# Mutating a minibinder against a Nocardia DUF4254 protein

A tryptophan lay at the heart of a largely helical site on the target, a DUF4254 domain-containing protein from Nocardia. A 91-residue minibinder faced this site with a sheet of strands and their adjoining loops. All structures and outcomes described here came from prediction, and none was measured in an experiment.

Target sequence: MREMIVRTADYRSRPTLPGWRELSAAFRGAAGCQPGEHLVLRWAHALAHLHRTRITWPTEQTRIDSRRGELRTLIDDWVTVHIQPRQPWSRTTGYGQAVDDMAVAHVAAEIVLSAEHTADELHRAWSHVGYLATCWADLVTEAVDGQRTLPPRPLDHGLATEEPK

Starting binder sequence: MARREVLYIFIFVREDGRRLFVYVLLRRRDGRAELEVFVAPIPRPPSRPARSGRSRYRVFVFPLPSPEPSEELIREIVERALREVEEELRR

Backbone model:
Amino acid sequence: MREMIVRTADYRSRPTLPGWRELSAAFRGAAGCQPGEHLVLRWAHALAHLHRTRITWPTEQTRIDSRRGELRTLIDDWVTVHIQPRQPWSRTTGYGQAVDDMAVAHVAAEIVLSAEHTADELHRAWSHVGYLATCWADLVTEAVDGQRTLPPRPLDHGLATEEPK
Amino acid sequence: MARREVLYIFIFVREDGRRLFVYVLLRRRDGRAELEVFVAPIPRPPSRPARSGRSRYRVFVFPLPSPEPSEELIREIVERALREVEEELRR
């Protein structure tokens, strides 16, 4: 094992779910734009783009919503294959839907920033973003806990709760 | 176009487990720049419907010496805002 490859030196290189802060960056276009980035971030970026396009081109709604469905399925499948959560809290909302809901909320909140809106309107939009971020943080924690009850080797427990800096 | 730009968003977890959502906006106006720091509690499941549409939050506005503030200055400002909110919540 070599320090230069610590991030990839683990023979069980298990991918992790992105934190809400990374997803937020992807929704804003600051992440997920390049090949080789985490697939969930790339799909989150694409979801936010589709929501912006839906606002600009309402006549494309059916096509855009179909593509959103495909992206949600890709996220769900990725989580099944790579995270393998044993006991997701059988919520009616899956991981793909959660990311799509966050993308919708981020795009809506960005629109409030670019127009003349009151502090109350800004807060309402951005508090919804914050609520969904905590839901995502809880989902990620549940997924990691599920992994750790499936034995055989130690799991990466590095899923981050975003903290102030 | 827009006068406000989001610089940071993050969740601050209090010692009692309650969570504060913080979002930091840069606002430019007439060649001047201001930092707006919003601090608000995060609704929890089961959350009450937003029938009134109003929830508590604090807004702090700090004039900036330049339109491109350093990360260190931003961190200092945000820490000041959080300290003030923390003191209010301890009452």
């Amino acid at each position: 094992m070599r320090e230069m490859i610590v991030r990839t030196a683990d023979y069980r290189s298990r991918p992790t779910l992105p934190g809400w802060r990374e997803l937020s960056a992807a929704f804003r276009g600051a992440a997920g734009c390049q090949p080789g980035e985490h697939l969930v971030l790339r799909w989150a970026h694409a979801l936010a783009h589709l929501h912006r396009t839906r606002i600009t081109w309402p006549t494309e709604q059916t096509r855009i919503d179909s593509r959103r469905g495909e992206l949600r399925t890709l996220i769900d499948d990725w989580v099944t294959v790579h995270i393998q959560p044993r006991q997701p809290w059988s919520r009616t909302t899956g991981y793909g839907q959660a990311v799509d809901d966050m993308a919708v909320a981020h795009v809506a909140a960005e629109i409030v920033l670019s127009a003349e809106h009151t502090a109350d309107e800004l807060h309402r939009a951005w508090s919804h973003v914050g609520y969904l971020a905590t839901c995502w943080a809880d989902l990620v924690t549940e997924a990691v806990d599920g992994q750790r009850t499936l034995p055989p080797r130690p799991l990466d427990h590095g899923l981050a709760t975003e903290e102030p800096k | 176009m827009a006068r406000r730009e989001v610089l940071y968003i993050f969740i601050f977890v209090r010692e009692d487990g309650r969570r504060l959502f913080v979002y930091v906006l840069l606002r430019r106006r007439d060649g001047r720049a201001e930092l707006e720091v919003f601090v608000a509690p995060i609704p929890r499941p089961p959350s009450r419907p937003a029938r009134s549409g109003r929830s508590r939050y604090r807004v702090f506005v700090f004039p900036l010496p330049s339109p491109e503030p350093s990360e260190e200055l931003i961190r200092e400002i945000v820490e000041r805002a959080l300290r003030e909110v923390e003191e209010e919540l301890r009452r």

Initially, binder residues Val6, Ile9, Phe21 and Tyr23 surrounded that tryptophan, target Trp126, while the binder's loops reached target Asp120, His123, Gly130 and Tyr131. Each variant carried mutations in the binder and was built from, and compared with, the incumbent, the best design up to that point.

## Leucine in place of Ile42 and Tyr57, glutamine in place of Arg75

Leucine in place of both Ile42 and Tyr57, with glutamine in place of Arg75, was disfavored by the calculation. In the binder's loops, Ile42 had rested on target Gly130, and Tyr57 had lain against target His123 while hydrogen-bonding to Asp120. The helical Arg75 had no stable partner. The variant could not be placed reliably, leaving each mutation's share unknown.

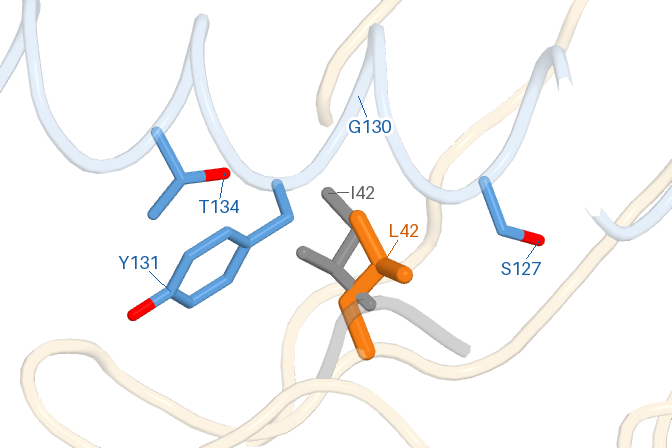
Leucine in place of Ile42 near target Gly130 and Tyr131, with the old side chain gray, the new one orange and target residues blue. In every panel, a dashed line is a polar contact in that particular model; the text goes by what most predictions agree on, which may be fewer bonds.

## Phenylalanine in place of Tyr57

With phenylalanine alone in place of Tyr57, computed binding went down. Phenylalanine kept the ring but lacked the hydroxyl needed for the hydrogen bond to target Asp120. No dependable pose emerged, but losing that bond was the likeliest cause.

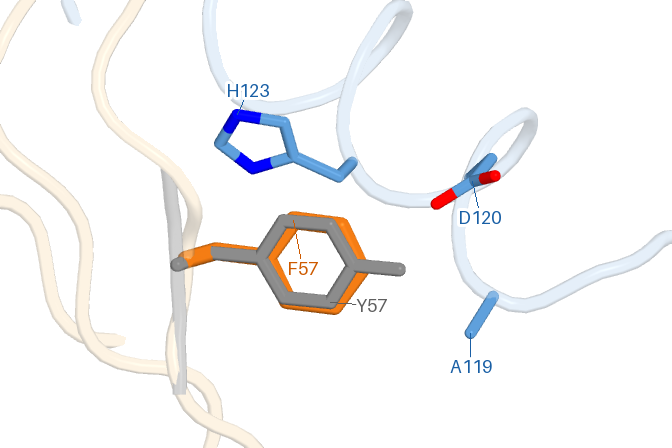
Phenylalanine in place of Tyr57, overlaid on the earlier pose beside target Ala119, Asp120 and His123.

## Serine in place of Arg54

Serine in place of Arg54 left predicted binding about the same. The arginine, in the binder's first helix, had made no lasting contact, and serine only grazed target His123. The pose shifted and binder Val13 met target His157, without evident benefit, so the mutation was not kept.

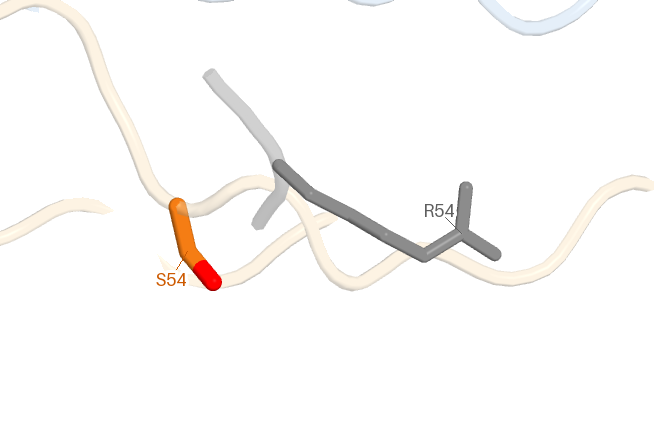
Serine in place of Arg54, with the old binder overlaid on the new pose and no target residue close enough to draw.

## Glutamine in place of Arg75

The calculation was essentially indifferent to glutamine in place of Arg75. Neither side chain engaged the target steadily from the second helix, which suggested that the first variant had suffered from its loop mutations. The starting design remained the incumbent.

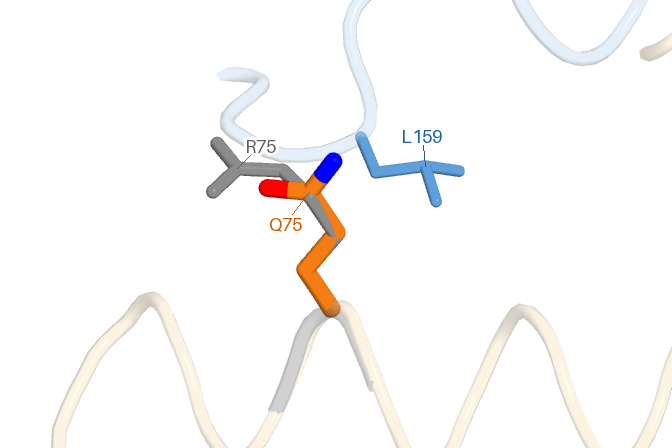
Glutamine in place of Arg75 near target Leu159, with the old binder overlaid on the new pose.

## Serine in place of Arg3, aspartate in place of Tyr23, phenylalanine in place of Tyr57

A variant with serine in place of Arg3, aspartate in place of Tyr23 and phenylalanine in place of Tyr57 was predicted to bind far more weakly. Its position on the target was uncertain. Arg3 had lacked a regular partner, whereas Tyr23, on the second strand, had hydrogen-bonded to target His123 and pressed against Trp126. Putting a charge beside that indole may explain why the loss exceeded that from the phenylalanine alone.

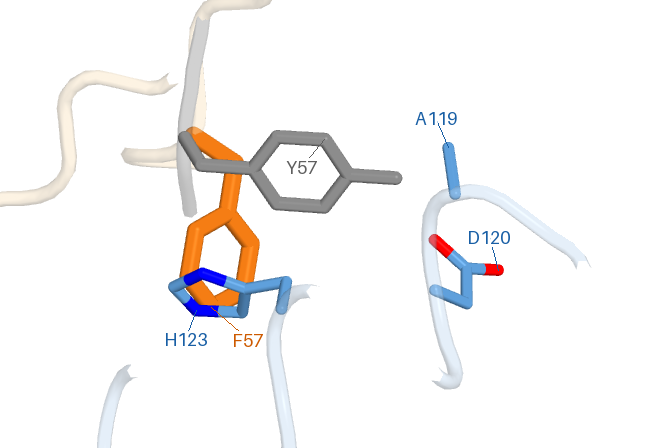
Phenylalanine in place of Tyr57, with this variant overlaid on the earlier pose near target Ala119, Asp120 and His123.

## Tyrosine in place of Phe12

Tyrosine in place of Phe12 was favored by the calculation, and this variant became the incumbent. Neither ring made a persistent target contact from the first strand. The pose shifted, but the contacts did not explain the gain.

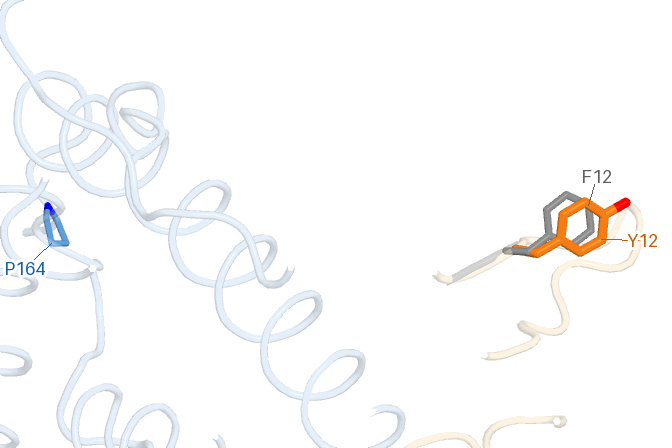
Tyrosine in place of Phe12, shown with target Pro164.

## Threonine in place of Val6

Computed binding fell sharply with threonine in place of Val6. This first-strand valine had nestled against target Leu113 and Trp126. Threonine has nearly the same shape but exchanges a methyl for a hydroxyl, so polarity in a hydrophobic patch was the probable fault, although no trustworthy pose was obtained.

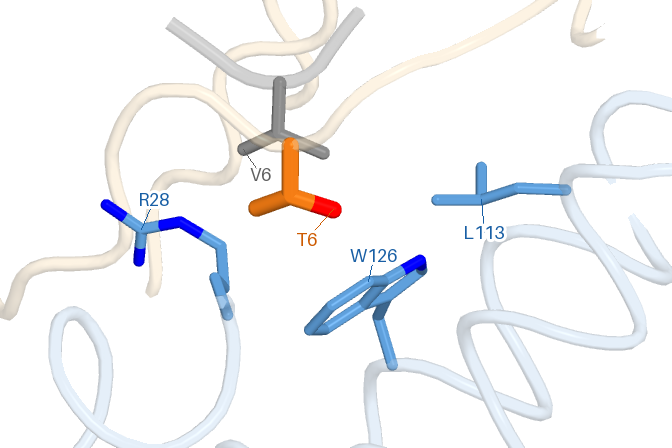
Threonine in place of Val6 beside target Arg28, Leu113 and Trp126.

## Lysine in place of Leu25, aspartate in place of Tyr57, phenylalanine in place of Val59

Together, lysine in place of Leu25, aspartate in place of Tyr57 and phenylalanine in place of Val59 were strongly disfavored by the calculation. Leu25 had covered target Leu113, and Tyr57 had contacted target Ala119, Asp120 and His123, bonding to both the backbone and side chain of Asp120. Val59, on the fourth strand, had no consistent contact. The complex was left unresolved, but either new charge could have been costly: lysine beside a leucine, or aspartate facing another aspartate.

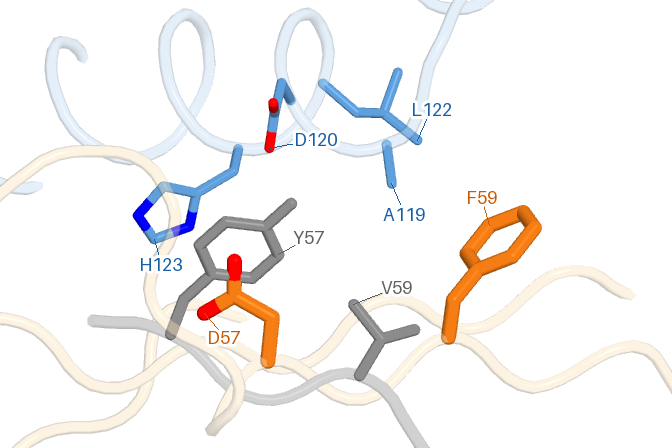
Aspartate in place of Tyr57 and phenylalanine in place of Val59 near target Ala119, Asp120, Leu122 and His123.

## Glycine in place of Ala40

With glycine in place of Ala40, the design was predicted to bind much more weakly. The alanine had only brushed target His123, too little to account for the loss of a credible pose. Glycine's flexibility may instead have destabilized the third strand.

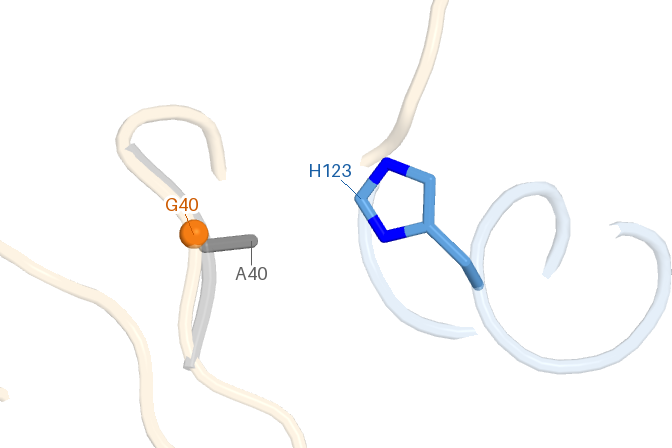
Glycine in place of Ala40, overlaid on the earlier pose beside target His123.

## Leucine in place of Val6

Leucine in place of Val6 raised computed binding and was carried forward with Tyr12. It kept the contact with target Trp126 and gave up that with Leu113, while binder Leu25 gained one with target Leu122. Set beside the threonine result, this suggested a position that preferred a nonpolar side chain and had room for a longer one.

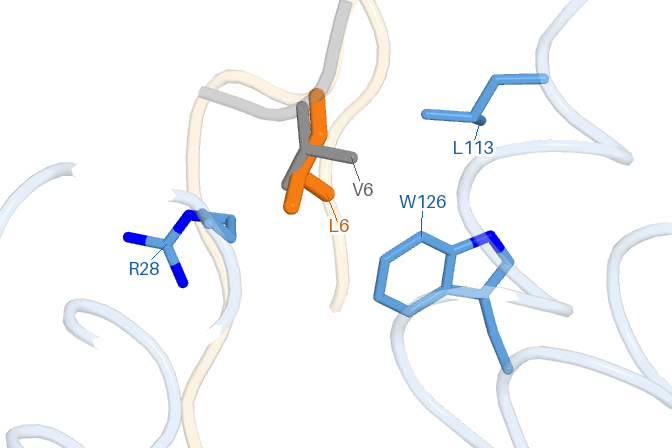
Leucine in place of Val6 beside target Arg28, Leu113 and Trp126.

## Tyrosine in place of Ile9, methionine in place of Phe21, tryptophan in place of Pro49

Tyrosine in place of Ile9, methionine in place of Phe21 and tryptophan in place of Pro49 sent computed binding steeply down. Tyr9 retained target Trp20 and Trp126 and added hydrogen bonds to target Ser24 and His106. However, Met21 kept only target Gly130, losing Trp126 and Val129, and Trp49 lost the proline's contact with target Tyr131. Binder Leu25 and Phe38 also left target Leu122. The new polar bonds apparently could not repay the lost packing.

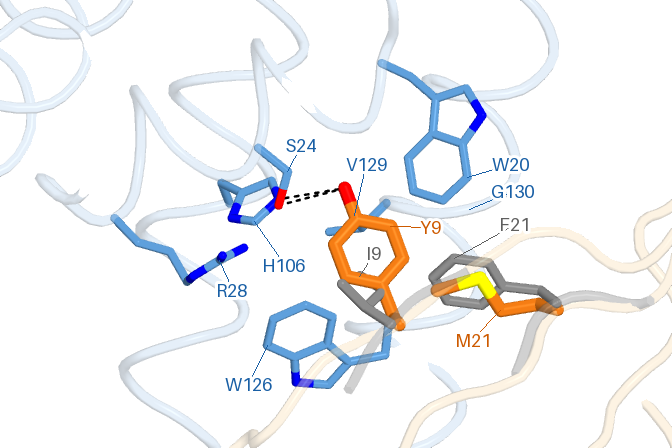
Tyrosine in place of Ile9 and methionine in place of Phe21 among target Trp20, Ser24, His106, Trp126, Val129 and Gly130.

## Alanine in place of Arg27

The calculation disfavored alanine in place of Arg27. In the incumbent, this second-strand arginine had formed a salt bridge with target Glu116, which a methyl group could not replace. The pose shifted, and binder Ile11 and Pro45 drew away from target Thr134, suggesting that the bridge had helped orient the binder.

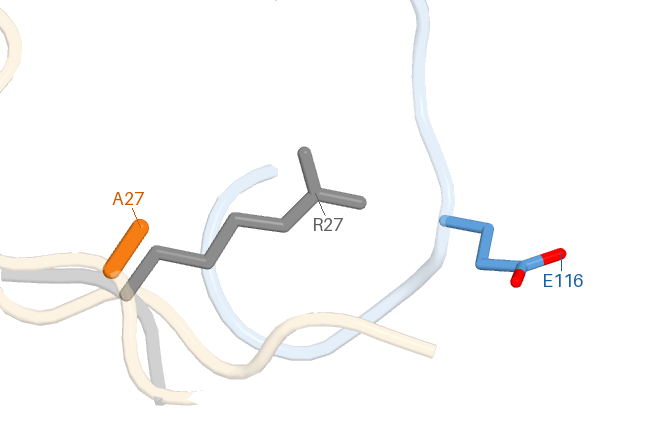
Alanine in place of Arg27, shown with target Glu116.

## Methionine in place of Tyr57

Much weaker binding was predicted for methionine in place of Tyr57. Methionine still reached target His123, but lost the packing against Ala119 and Asp120 and the hydrogen bonds to the latter. Binder Phe38 also parted from target Ala119. As with phenylalanine, hydrophobic bulk seemed insufficient here.

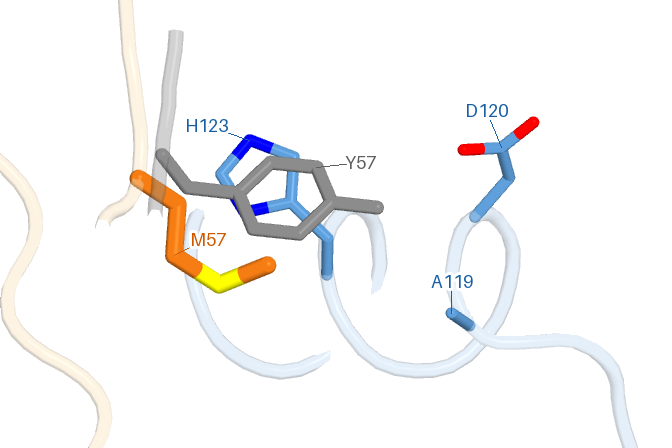
Methionine in place of Tyr57 beside target Ala119, Asp120 and His123.

## Arginine in place of Ala40

Arginine in place of Ala40 was heavily disfavored by the calculation, and no reliable arrangement of the complex was found. Where alanine had just reached target His123, there was probably too little space for a long, charged side chain.

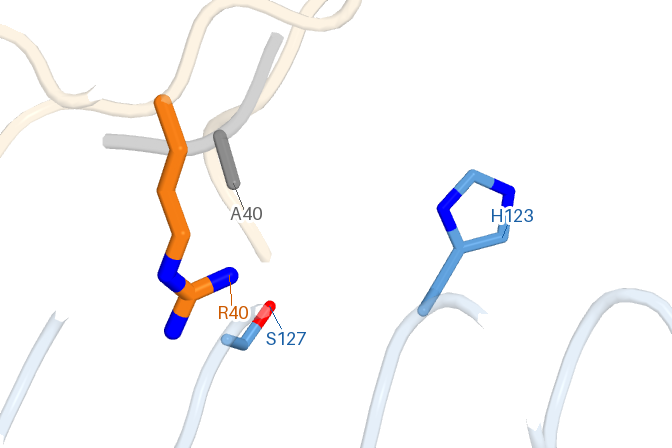
Arginine in place of Ala40 near target His123 and Ser127.

## Tyrosine in place of Arg3, threonine in place of Ala40, glutamine in place of Ser47

The variant with tyrosine in place of Arg3, threonine in place of Ala40 and glutamine in place of Ser47 was predicted to bind more tightly and became the incumbent. Thr40 settled against target His123 and Ser127. Tyr3 skimmed target Leu113 through Ala115, and Gln47, like the serine, hardly met target Tyr131. Binder Arg4 gained a backbone hydrogen bond with target Leu113, and binder Phe21 reached target Trp20, although other contacts lapsed, including that of binder Ile9 with target Trp126. Threonine, compact and well suited to strands, plausibly fitted where glycine and arginine had not, but its effect was not isolated.

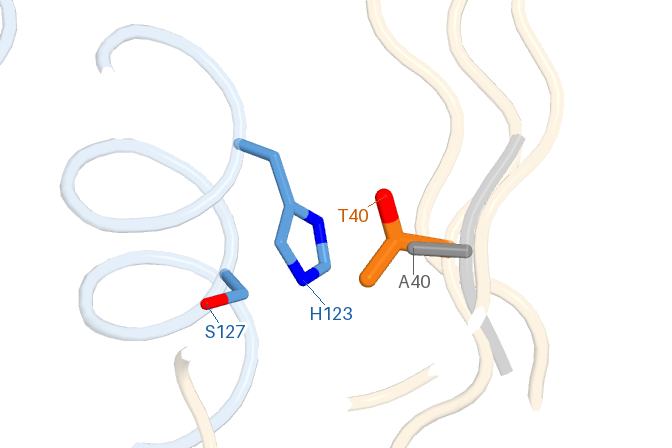
Threonine in place of Ala40 beside target His123 and Ser127, with the old binder overlaid on the new pose.

## Methionine in place of Ile9

Computed binding held about level with methionine in place of Ile9, and the incumbent stayed. Methionine kept target Trp20, regained Trp126 and made a backbone hydrogen bond to target Arg21. The backbone bond between binder Arg4 and target Leu113 disappeared, perhaps cancelling these gains.

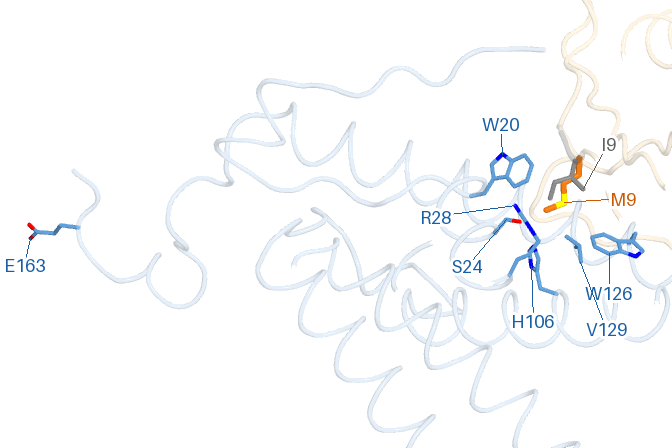
Methionine in place of Ile9 among target Trp20, Ser24, Arg28 and Trp126.

## Alanine in place of Leu7, arginine in place of Val13, proline in place of Gly53

A large drop in computed binding followed alanine in place of Leu7, arginine in place of Val13 and proline in place of Gly53. Neither first-strand residue had held a stable contact, and Gly53 had merely grazed target Arg124. Contacts therefore explained little, and the variant had no convincing pose. Proline in a helix, or altered packing within the binder, may have disturbed the fold.

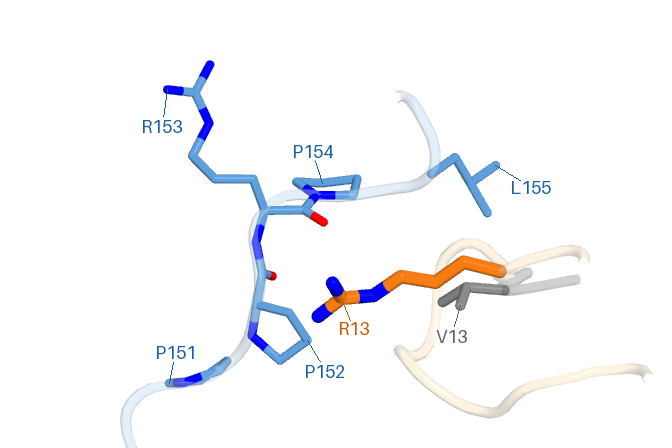
Arginine in place of Val13, overlaid on the earlier pose near target Pro151 through Leu155.

## Arginine in place of Phe38, methionine in place of Arg44, asparagine in place of Gln47

With arginine in place of Phe38, methionine in place of Arg44 and asparagine in place of Gln47, predicted binding was far weaker. On the third strand, Arg38 kept target Leu122 but lost Ala119. Met44 gave up a salt bridge with target Asp138 and, in a shifted pose, met His123, while Asn47 lost a faint contact with target Tyr131. Charging a hydrophobic contact and removing an ion pair could both have contributed.

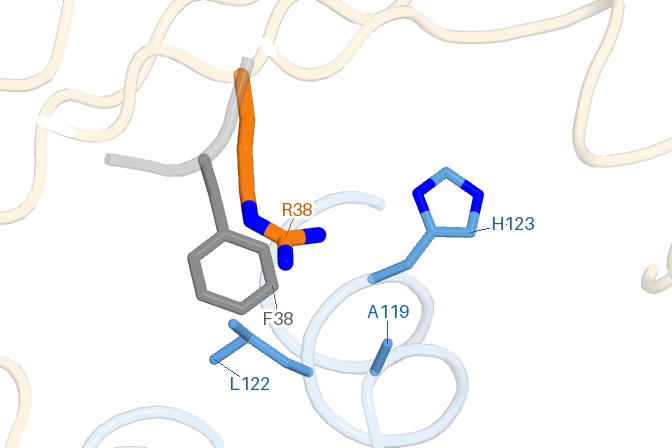
Arginine in place of Phe38 beside target Ala119, Leu122 and His123.

## The resulting design and what the predictions favored

The best design carried tyrosine in place of Arg3 and Phe12, leucine in place of Val6, threonine in place of Ala40 and glutamine in place of Ser47. It was predicted to bind far more tightly than the starting design, with a confidently modelled interface.

Final binder sequence: MAYRELLYIFIYVREDGRRLFVYVLLRRRDGRAELEVFVTPIPRPPQRPARSGRSRYRVFVFPLPSPEPSEELIREIVERALREVEEELRR

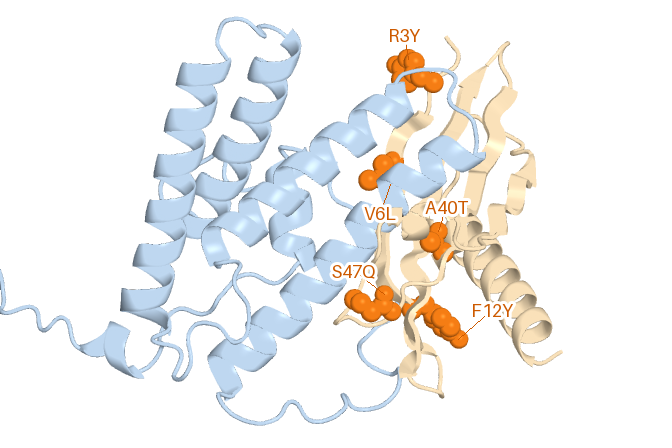
The whole final complex, with the target pale blue, the binder pale orange and side chains that differ from the start as orange spheres.

The predictions favored a hydrophobic strand face, with binder Leu6, Ile9, Ile11, Phe21 and Tyr23 over target Trp20 and Trp126, and binder Leu25 and Phe38 over target Leu113, Ala119 and Leu122. Leucine was the best residue tried at binder position 6, while position 9 accepted isoleucine or methionine. Position 40 appeared to need a small side chain, such as alanine or threonine.

Around this face, the calculation favored specific polar partners: binder Tyr57 for target Asp120, binder Arg27 where it could reach target Glu116 and, less certainly, binder Arg44 for target Asp138. It also preferred tyrosine at binder position 12, for no evident reason. It disfavored threonine at position 6, glycine or arginine at 40, and every variant that replaced Tyr57. Charges at positions 23, 25 and 38 also seemed best avoided, although that evidence came only from combined mutations.